# Reviewing a minibinder against an Amycolatopsis anti-sigma factor antagonist

A phenylalanine on a loop, with acidic side chains nearby, is the landmark of this site on an anti-sigma factor antagonist from Amycolatopsis. Neighbouring helices add serines, an arginine and a hydrophobic patch. The binder is an 83-residue helical miniprotein.

Target sequence: MATAETGFSLTVSDGARVVVTGELDLVTSPKLQEALAELVEAGTPAIEADLTGVTFFDSSALNVLLQTQKLVGEREVTLTISPSRQVRRVIDLTGVAEQFTLA

Starting binder: SKEEEILRLYREAKREDPDFGVIMSFAIVSFKKSADQEGAKRVIKLLKKASPEHFEEYAERLREMFRIFGFEISFEEFLKLLN

Modelled complex:
């Protein structure tokens, strides 16, 4: 899963933590969606999305996080997001920061 | 195809002007469901908030992209959507 797309990497550790580096965009966001959805479906009680290494973050990636937040709210699962500066900037721009638990 | 052309333009925007790339992504996501005035209204309002200093330049670039989705709007009509 390493660098198939220019610097993009997504890893899942301990069945609960998703670590992303590089760009989350229209091409790569589906991989994040799949990883997070699998953790939710598995009943993982506390999911961590470590996005501190994310260098580009756009609307498609934000939609993945919003969809995941909706799923976790339906299942007594928690999602904690560790944003990079770029991730936080986009979240703040859209006014949805209070929908997330940001670490 | 339209999708291939949009993706090329998006990659180009990301490389050259990441701030516009982010704004463009909101337009792309909104217009994938339907290319209409409601989507254009959401995007121009976001643009005004996000990049007021580049507003006119970015608005014109968005209009060009809208044409790829089959949505034609004059610059003046686009600005009126802020109301």
């Amino acid at each position: 899963m390493a660098t198939a797309e220019t610097g993009f990497s997504l890893t899942v550790s301990d069945g609960a933590r998703v670590v992303v580096t590089g760009e989350l965009d229209l091409v790569t966001s589906p991989k994040l969606q799949e990883a997070l959805a699998e953790l939710v479906e598995a009943g993982t009680p506390a999911i961590e999305a470590d996005l501190t290494g994310v260098t580009f973050f756009d609307s498609s990636a934000l939609n993945v996080l919003l969809q995941t937040q909706k799923l976790v709210g339906e299942r007594e699962v928690t999602l904690t997001i560790s944003p990079s500066r770029q991730v936080r900037r986009v979240i703040d721009l859209t006014g949805v920061a209070e929908q997330f638990t940001l670490a | 195809s339209k999708e291939e052309e949009i993706l090329r333009l998006y990659r180009e925007a990301k490389r050259e002007d990441p701030d516009f790339g982010v704004i463009m992504s909101f337009a792309i996501v909104s217009f994938k469901k339907s290319a209409d005035q409601e989507g254009a209204k959401r995007v121009i309002k976001l643009l005004k908030k996000a990049s007021p200093e580049h507003f006119e330049e970015y608005a014109e670039r968005l209009r060009e992209m809208f044409r790829i989705f089959g949505f034609e709007i004059s610059f003046e009509e686009f600005l009126k959507l802020l109301n």

The effect of each swap is inferred from a model, so structures and outcomes alike are computed, not measured. Swaps are always in the binder, and each trial is made on and compared with the incumbent, the best design so far.

## Trial 1: Tyr10Glu/Phe26Tyr

For binding to the target, Tyr10Glu/Phe26Tyr is predicted to be highly detrimental. Tyr10, on the binder's first helix, rests against target Asp25 and Leu26 and hydrogen-bonds to Asp58. Phe26, on the second helix, lies against target Ser59, Leu62, Val90 and Thr94. The variant has no reliable pose. Glutamate between two aspartates is a plausible cause, though the swaps are not separated.

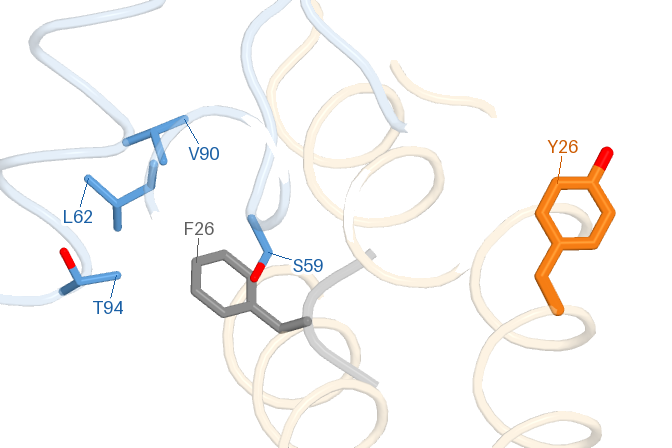
Phe26Tyr overlaid on the earlier pose near target Ser59, Leu62, Val90 and Thr94, with the old side chain gray, the new one orange and target residues blue. The close-ups each come from a single predicted structure, whose polar contacts are dashed; only those that persist from model to model count as bonds in the text.

## Trial 2: Tyr10Phe/Asp19Glu/Gly21Ser

With Tyr10Phe/Asp19Glu/Gly21Ser applied, predicted binding is greatly reduced. Phenylalanine lacks the hydroxyl that reaches target Asp58. On the second helix, glutamate lengthens the side chain that forms a salt bridge with target Arg89, and serine adds bulk where glycine grazes target Phe56. No dependable pose remains to show which matters.

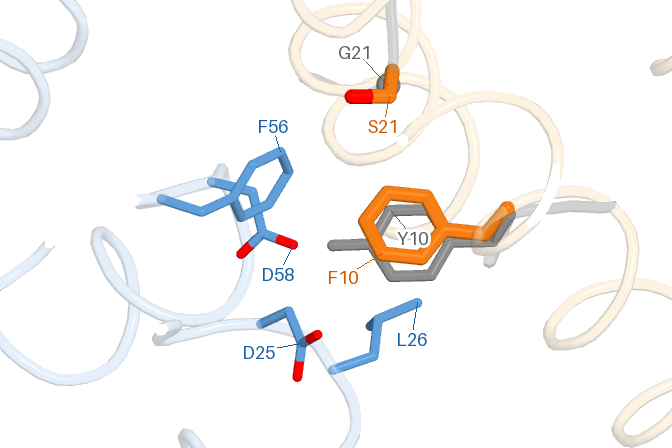
Tyr10Phe and Gly21Ser with target Asp25, Leu26, Phe56 and Asp58.

## Trial 3: Pro18Val/Phe26Gln

If Pro18Val/Phe26Gln is made, binding is likely to be far poorer. Pro18, early in the second helix, sits against target Phe56, while glutamine brings a polar amide to Phe26's largely hydrophobic surroundings. Either could account for the model's failure to place the binder with confidence.

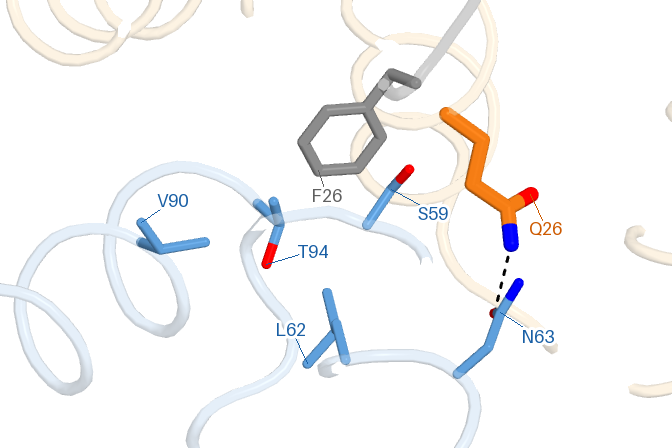
Phe26Gln with target Ser59, Leu62, Asn63, Val90 and Thr94.

## Trial 4: Tyr10Trp/Leu46Val/Lys49Glu

If the binder takes on Tyr10Trp/Leu46Val/Lys49Glu, its predicted engagement is severely impaired, with no trustworthy pose. Leu46 and Lys49, on the third helix, both lean on target Leu93, and Lys49 hydrogen-bonds to its backbone. Valine has less reach, and glutamate cannot donate that bond, but the larger ring at position 10 may suffice to explain the loss.

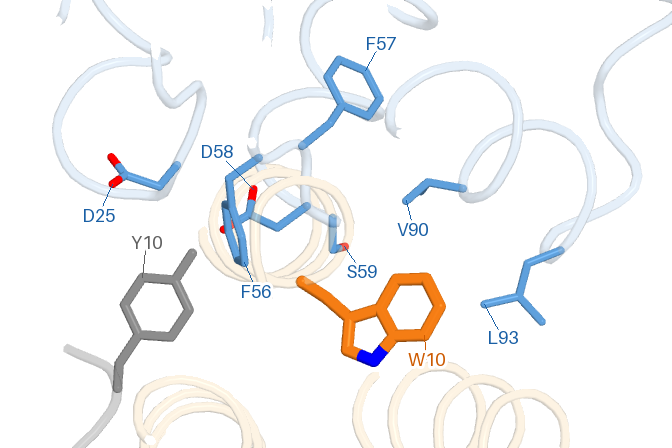
Tyr10Trp overlaid on the earlier pose, with target residues including Asp25, Phe56 and Asp58.

## Trial 5: Lys14His

Assuming the binder acquires Lys14His, the complex is expected to be much less stable, and its geometry becomes uncertain. From the first helix, Lys14 forms salt bridges with target Glu23 and Asp25 and lies along Phe56. Histidine is shorter and mostly uncharged, so this lone swap suggests that the acidic loop needs a long, positive partner.

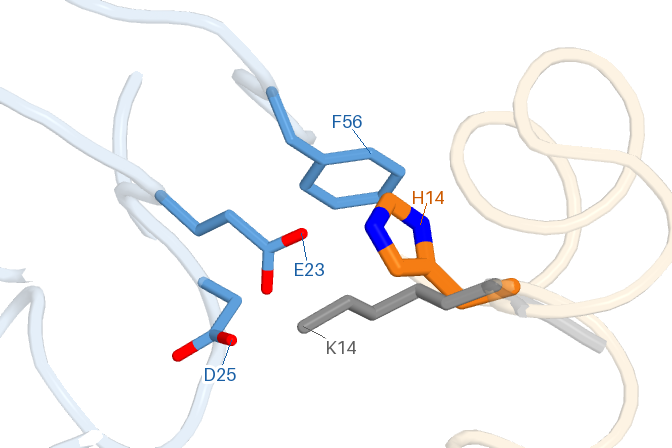
Lys14His overlaid on the earlier pose, with target Glu23, Asp25 and Phe56.

## Trial 6: Val22Ile

Val22Ile is predicted to be detrimental to binding. Val22, on the second helix, contacts target Phe56, and isoleucine keeps that contact while also reaching Val90. The contacts do not explain the decline, although the space may be too tight for the extra carbon.

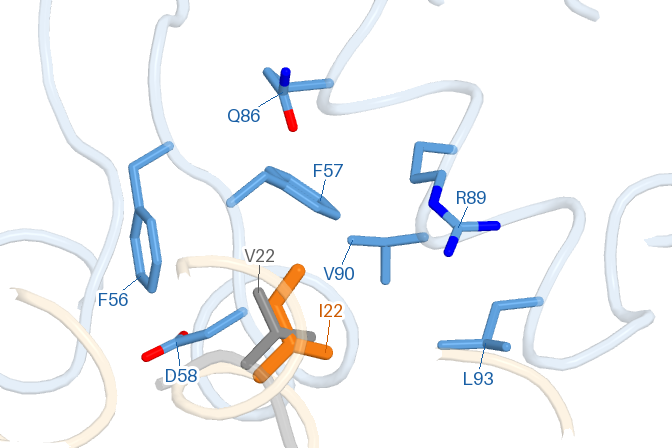
Val22Ile with target residues including Phe56, Asp58 and Val90.

## Trial 7: Leu7Phe/Tyr10Leu/Ile28Met

With Leu7Phe/Tyr10Leu/Ile28Met applied, modelled binding is sharply reduced. Leu7, on the first helix, has no lasting target contact, and Ile28, on the second, only brushes target Leu26. The variant cannot be placed reliably. Losing Tyr10's ring and its bond to target Asp58 is the likeliest cause, though it is not isolated here.

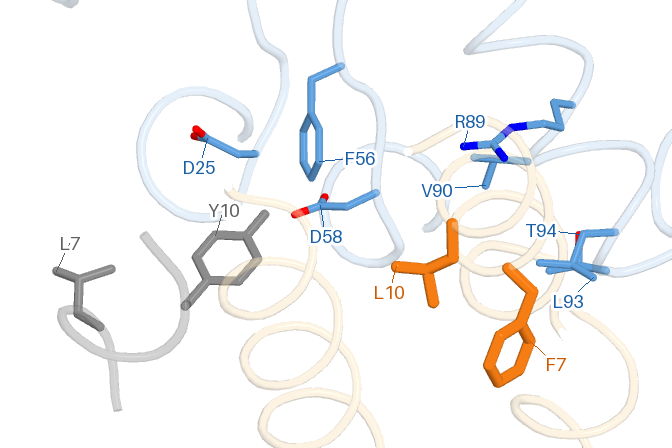
Tyr10Leu and Leu7Phe overlaid on the earlier pose, with target residues including Asp25, Phe56 and Asp58.

## Trial 8: Tyr10Trp

If Tyr10Trp is made alone, binding is likely to be far poorer, and again no convincing pose emerges. Tryptophan is aromatic and can donate a hydrogen bond, but it is wider and holds its donor elsewhere. It probably cannot both fit against target Leu26 and reach Asp58 as tyrosine does.

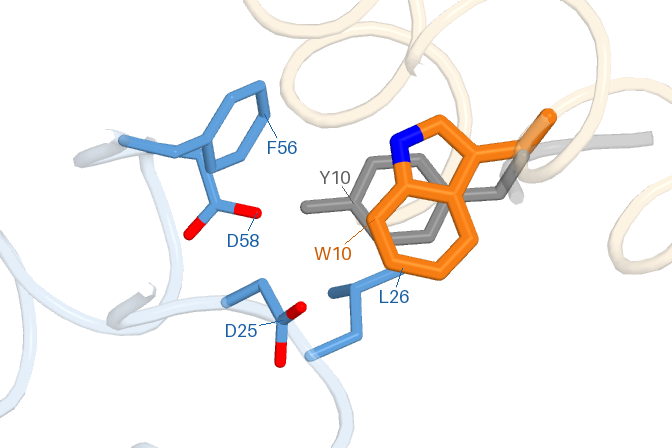
Tyr10Trp with target Asp25, Leu26, Phe56 and Asp58.

## Trial 9: Tyr10Ala/Ala50Val

If the binder takes on Tyr10Ala/Ala50Val, its engagement will likely be badly impaired. Alanine removes the ring and hydroxyl at position 10, while valine enlarges a third-helix residue already touching target Leu93. A gap, crowding or both could explain why the pose is unresolved.

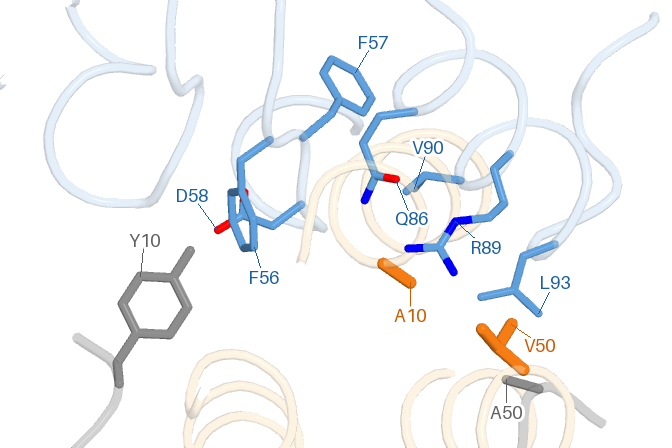
Tyr10Ala and Ala50Val overlaid on the earlier pose, with target residues including Phe56, Asp58 and Leu93.

## Trial 10: Tyr10Ile/Ser25Arg

Assuming the binder acquires Tyr10Ile/Ser25Arg, the predicted complex is much less stable and lacks a credible pose. Ser25, on the second helix, tucks against target Asp58 and hydrogen-bonds to the Ser59 backbone. Arginine complements the aspartate's charge but may be too large, and isoleucine cannot replace Tyr10's hydrogen bond.

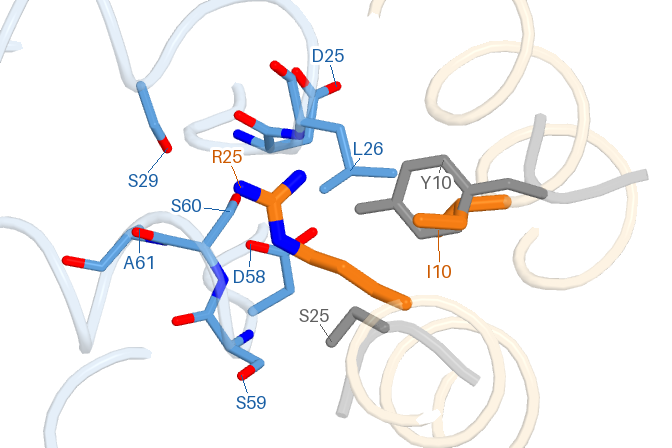
Tyr10Ile and Ser25Arg overlaid on the earlier pose, with target residues including Leu26, Asp58 and Ser59.

## Trial 11: Val29Ala/Leu46Asn

For binding, Val29Ala/Leu46Asn is predicted to be detrimental. Val29, on the second helix, skims target Ser59 and Asn63, whereas alanine skims only Ser59. Asn46 loses leucine's contact with target Leu93, and binder Lys49 also lets go of that residue. The loosened hydrophobic patch seems the larger cost, though the swaps come together.

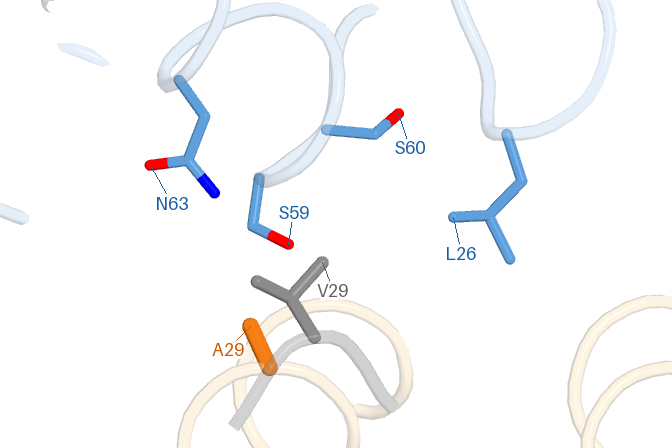
Val29Ala with target Leu26, Ser59, Ser60 and Asn63.

## Trial 12: Leu7Met/Asp19Asn/Ile28Val

With Leu7Met/Asp19Asn/Ile28Val applied, binding is presumably enhanced, and this design becomes the incumbent. Met7 now brushes target Leu26 and Val27, and Val28 settles against target Leu26. Asn19 trades the salt bridge with target Arg89 for a hydrogen bond and packing. Elsewhere, binder Val22 gains target Asp58, while binder Phe26 loses Leu62 and Val90. Better coverage of target Leu26 may contribute, but no single swap can take the credit.

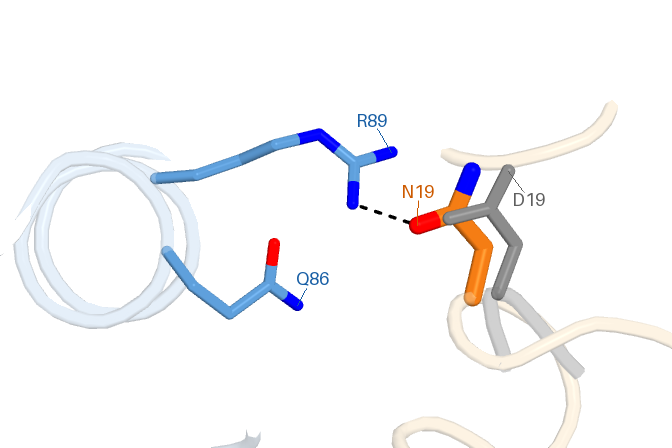
Asp19Asn with target Gln86 and Arg89.

## Trial 13: Tyr10Leu

If Tyr10Leu is made, binding is likely to be far poorer, with no dependable pose. In the incumbent, Tyr10 still touches target Leu26 and bonds to Asp58. Leucine is shorter and has no donor, so hydrophobicity alone appears insufficient here.

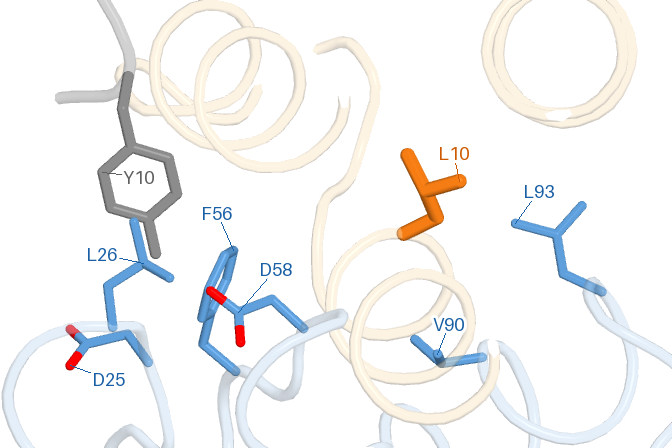
Tyr10Leu overlaid on the earlier pose, with target residues including Asp25, Leu26 and Asp58.

## Trial 14: Gly39Asn

If the binder takes on Gly39Asn, its engagement will likely be enhanced, and the swap is carried forward. Neither residue at this third-helix position holds a target contact, yet binder Tyr10 gains a hydrogen bond to the backbone of target Leu26. The effect looks indirect, perhaps a small adjustment of the binder's fold.

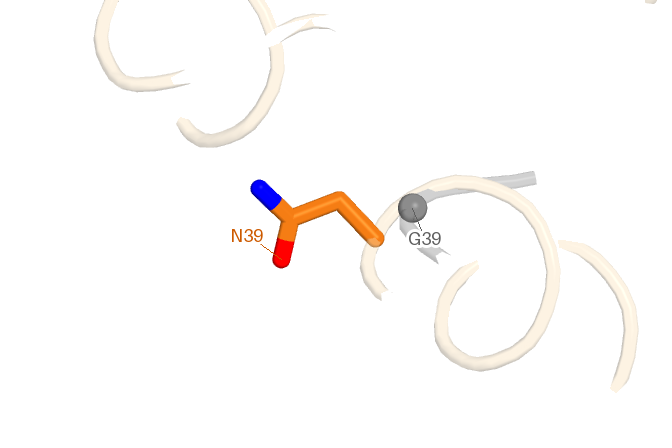
Gly39Asn, with no target residue close enough to be drawn.

## Trial 15: Val22Ile/Ser25Asn

Assuming the binder acquires Val22Ile/Ser25Asn, the complex is expected to be much less stable, and the model settles on no pose. Val22 now contacts target Phe56, Asp58 and Val90, and Ser25 fits against Asp58 and Ser59. Both swaps add bulk, which suggests crowding. Isoleucine alone costs less in trial 6, though on an earlier incumbent.

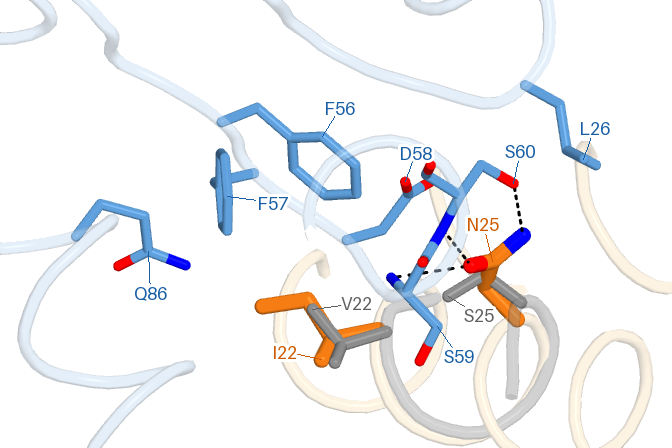
Val22Ile and Ser25Asn with target residues including Phe56, Asp58 and Ser59.

## Trial 16: Tyr10Phe/Phe26Ile

Tyr10Phe/Phe26Ile is predicted to be highly detrimental to binding. Phe10 lies against target Asp25, Leu26 and Phe56, but the hydrogen bonds to Asp58 and the Leu26 backbone disappear. Ile26 keeps target Ser59 and loses Thr94. Binder Lys49 also loses its bond to target Leu93, and Ala50 its contact there. This fits an important role for the tyrosine hydroxyl, although isoleucine may share the blame.

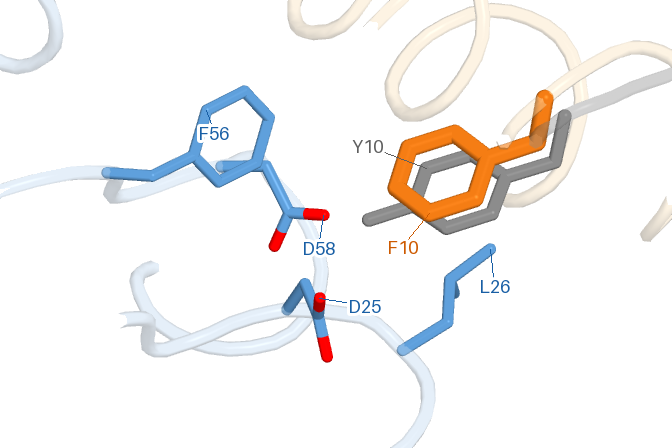
Tyr10Phe with target Asp25, Leu26, Phe56 and Asp58.

## Trial 17: Lys2Arg/Phe26Leu

With Lys2Arg/Phe26Leu applied, predicted binding is enhanced, and both swaps join the incumbent. Position 2, on the first helix, stays clear of the target. Binder Leu26 keeps target Ser59 and gives up Thr94. Binder Val22 gains a backbone hydrogen bond to Ser59 but leaves Phe56, and Val29 leaves Ser59. A smaller side chain may let the helix reseat, though arginine's share is unknown.

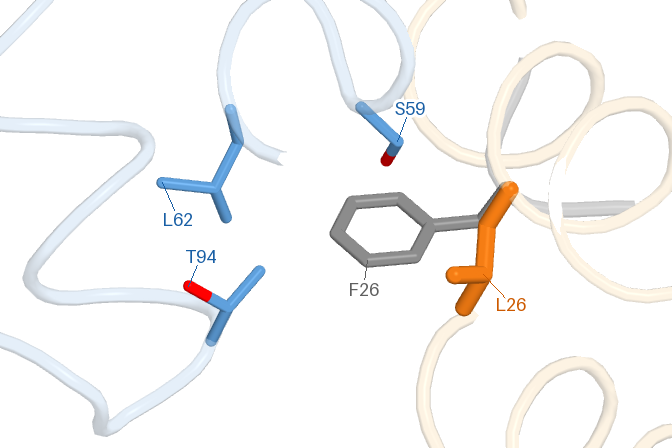
Phe26Leu with target Ser59, Leu62 and Thr94.

## Trial 18: Asn19Asp/Gln37Lys

If Asn19Asp/Gln37Lys is made, binding is likely to be comparable, and the incumbent stays. Aspartate restores the salt bridge with target Arg89 in place of asparagine's hydrogen bond, while position 37, on the third helix, makes no lasting contact either way. Arg89 appears to accept either partner.

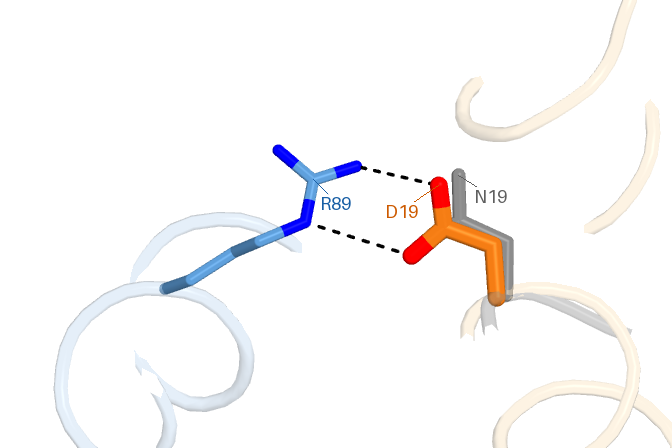
Asn19Asp with target Arg89.

## Trial 19: Met7Leu/Asn19Asp/Ala35Pro

If the binder takes on Met7Leu/Asn19Asp/Ala35Pro, its engagement will likely be preserved, and the swaps are not kept. Met7 rests on target Leu26, whereas leucine only grazes Val27. Asp19 again pairs with target Arg89, and position 35, in a loop, stays off the interface. Reversing two of trial 12's swaps at little apparent cost hints that Ile28Val mattered there, though it is never tested alone.

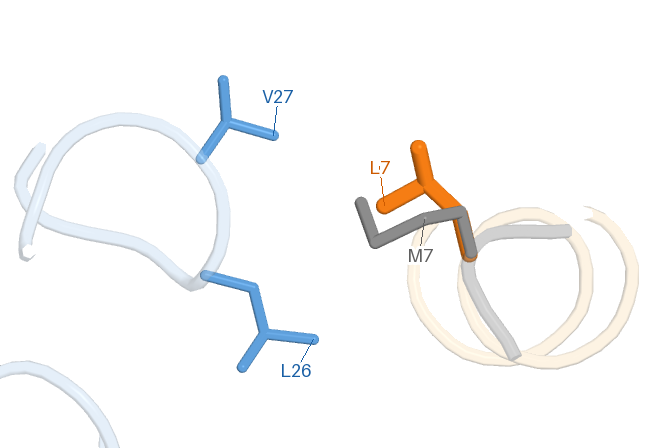
Met7Leu with target Leu26 and Val27.

## The resulting design

The overall best is the trial 17 design, carrying Lys2Arg/Leu7Met/Asp19Asn/Phe26Leu/Ile28Val/Gly39Asn. It is predicted to bind far better than the starting design, with a confidently modelled interface.

Final binder: SREEEIMRLYREAKREDPNFGVIMSLAVVSFKKSADQENAKRVIKLLKKASPEHFEEYAERLREMFRIFGFEISFEEFLKLLN

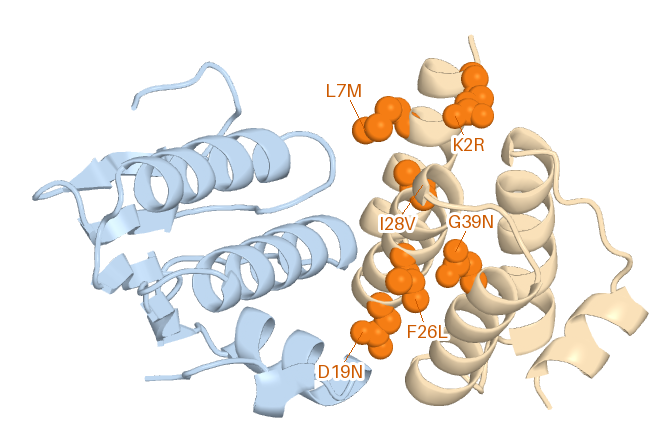
The final complex, with the target pale blue, the binder pale orange and side chains that differ from the start as orange spheres.

## What this target wants

The predictions most clearly favor two residues on the binder's first helix: Tyr10, which covers target Asp25 and Leu26 and bonds to Asp58, and Lys14, which pairs with Glu23 and Asp25 across Phe56. Tryptophan or leucine at 10, or histidine at 14, is enough alone to lose the modelled pose.

On the second helix, they favor compact side chains: Pro18 on target Phe56, Val22 and Ser25 beside Asp58 and Ser59, leucine at 26 against Ser59, and Val28 on target Leu26. Apart from Val22, this evidence comes from combined swaps. Position 19 can offer target Arg89 either asparagine or aspartate, and position 7 appears to tolerate methionine or leucine. On the third helix, the favored designs keep Leu46, Lys49 and Ala50 around target Leu93, with Asn39 helping from outside the interface.

The predictions argue against replacing Tyr10, removing the charge at 14, enlarging 22 or 25, and putting a polar side chain at 46.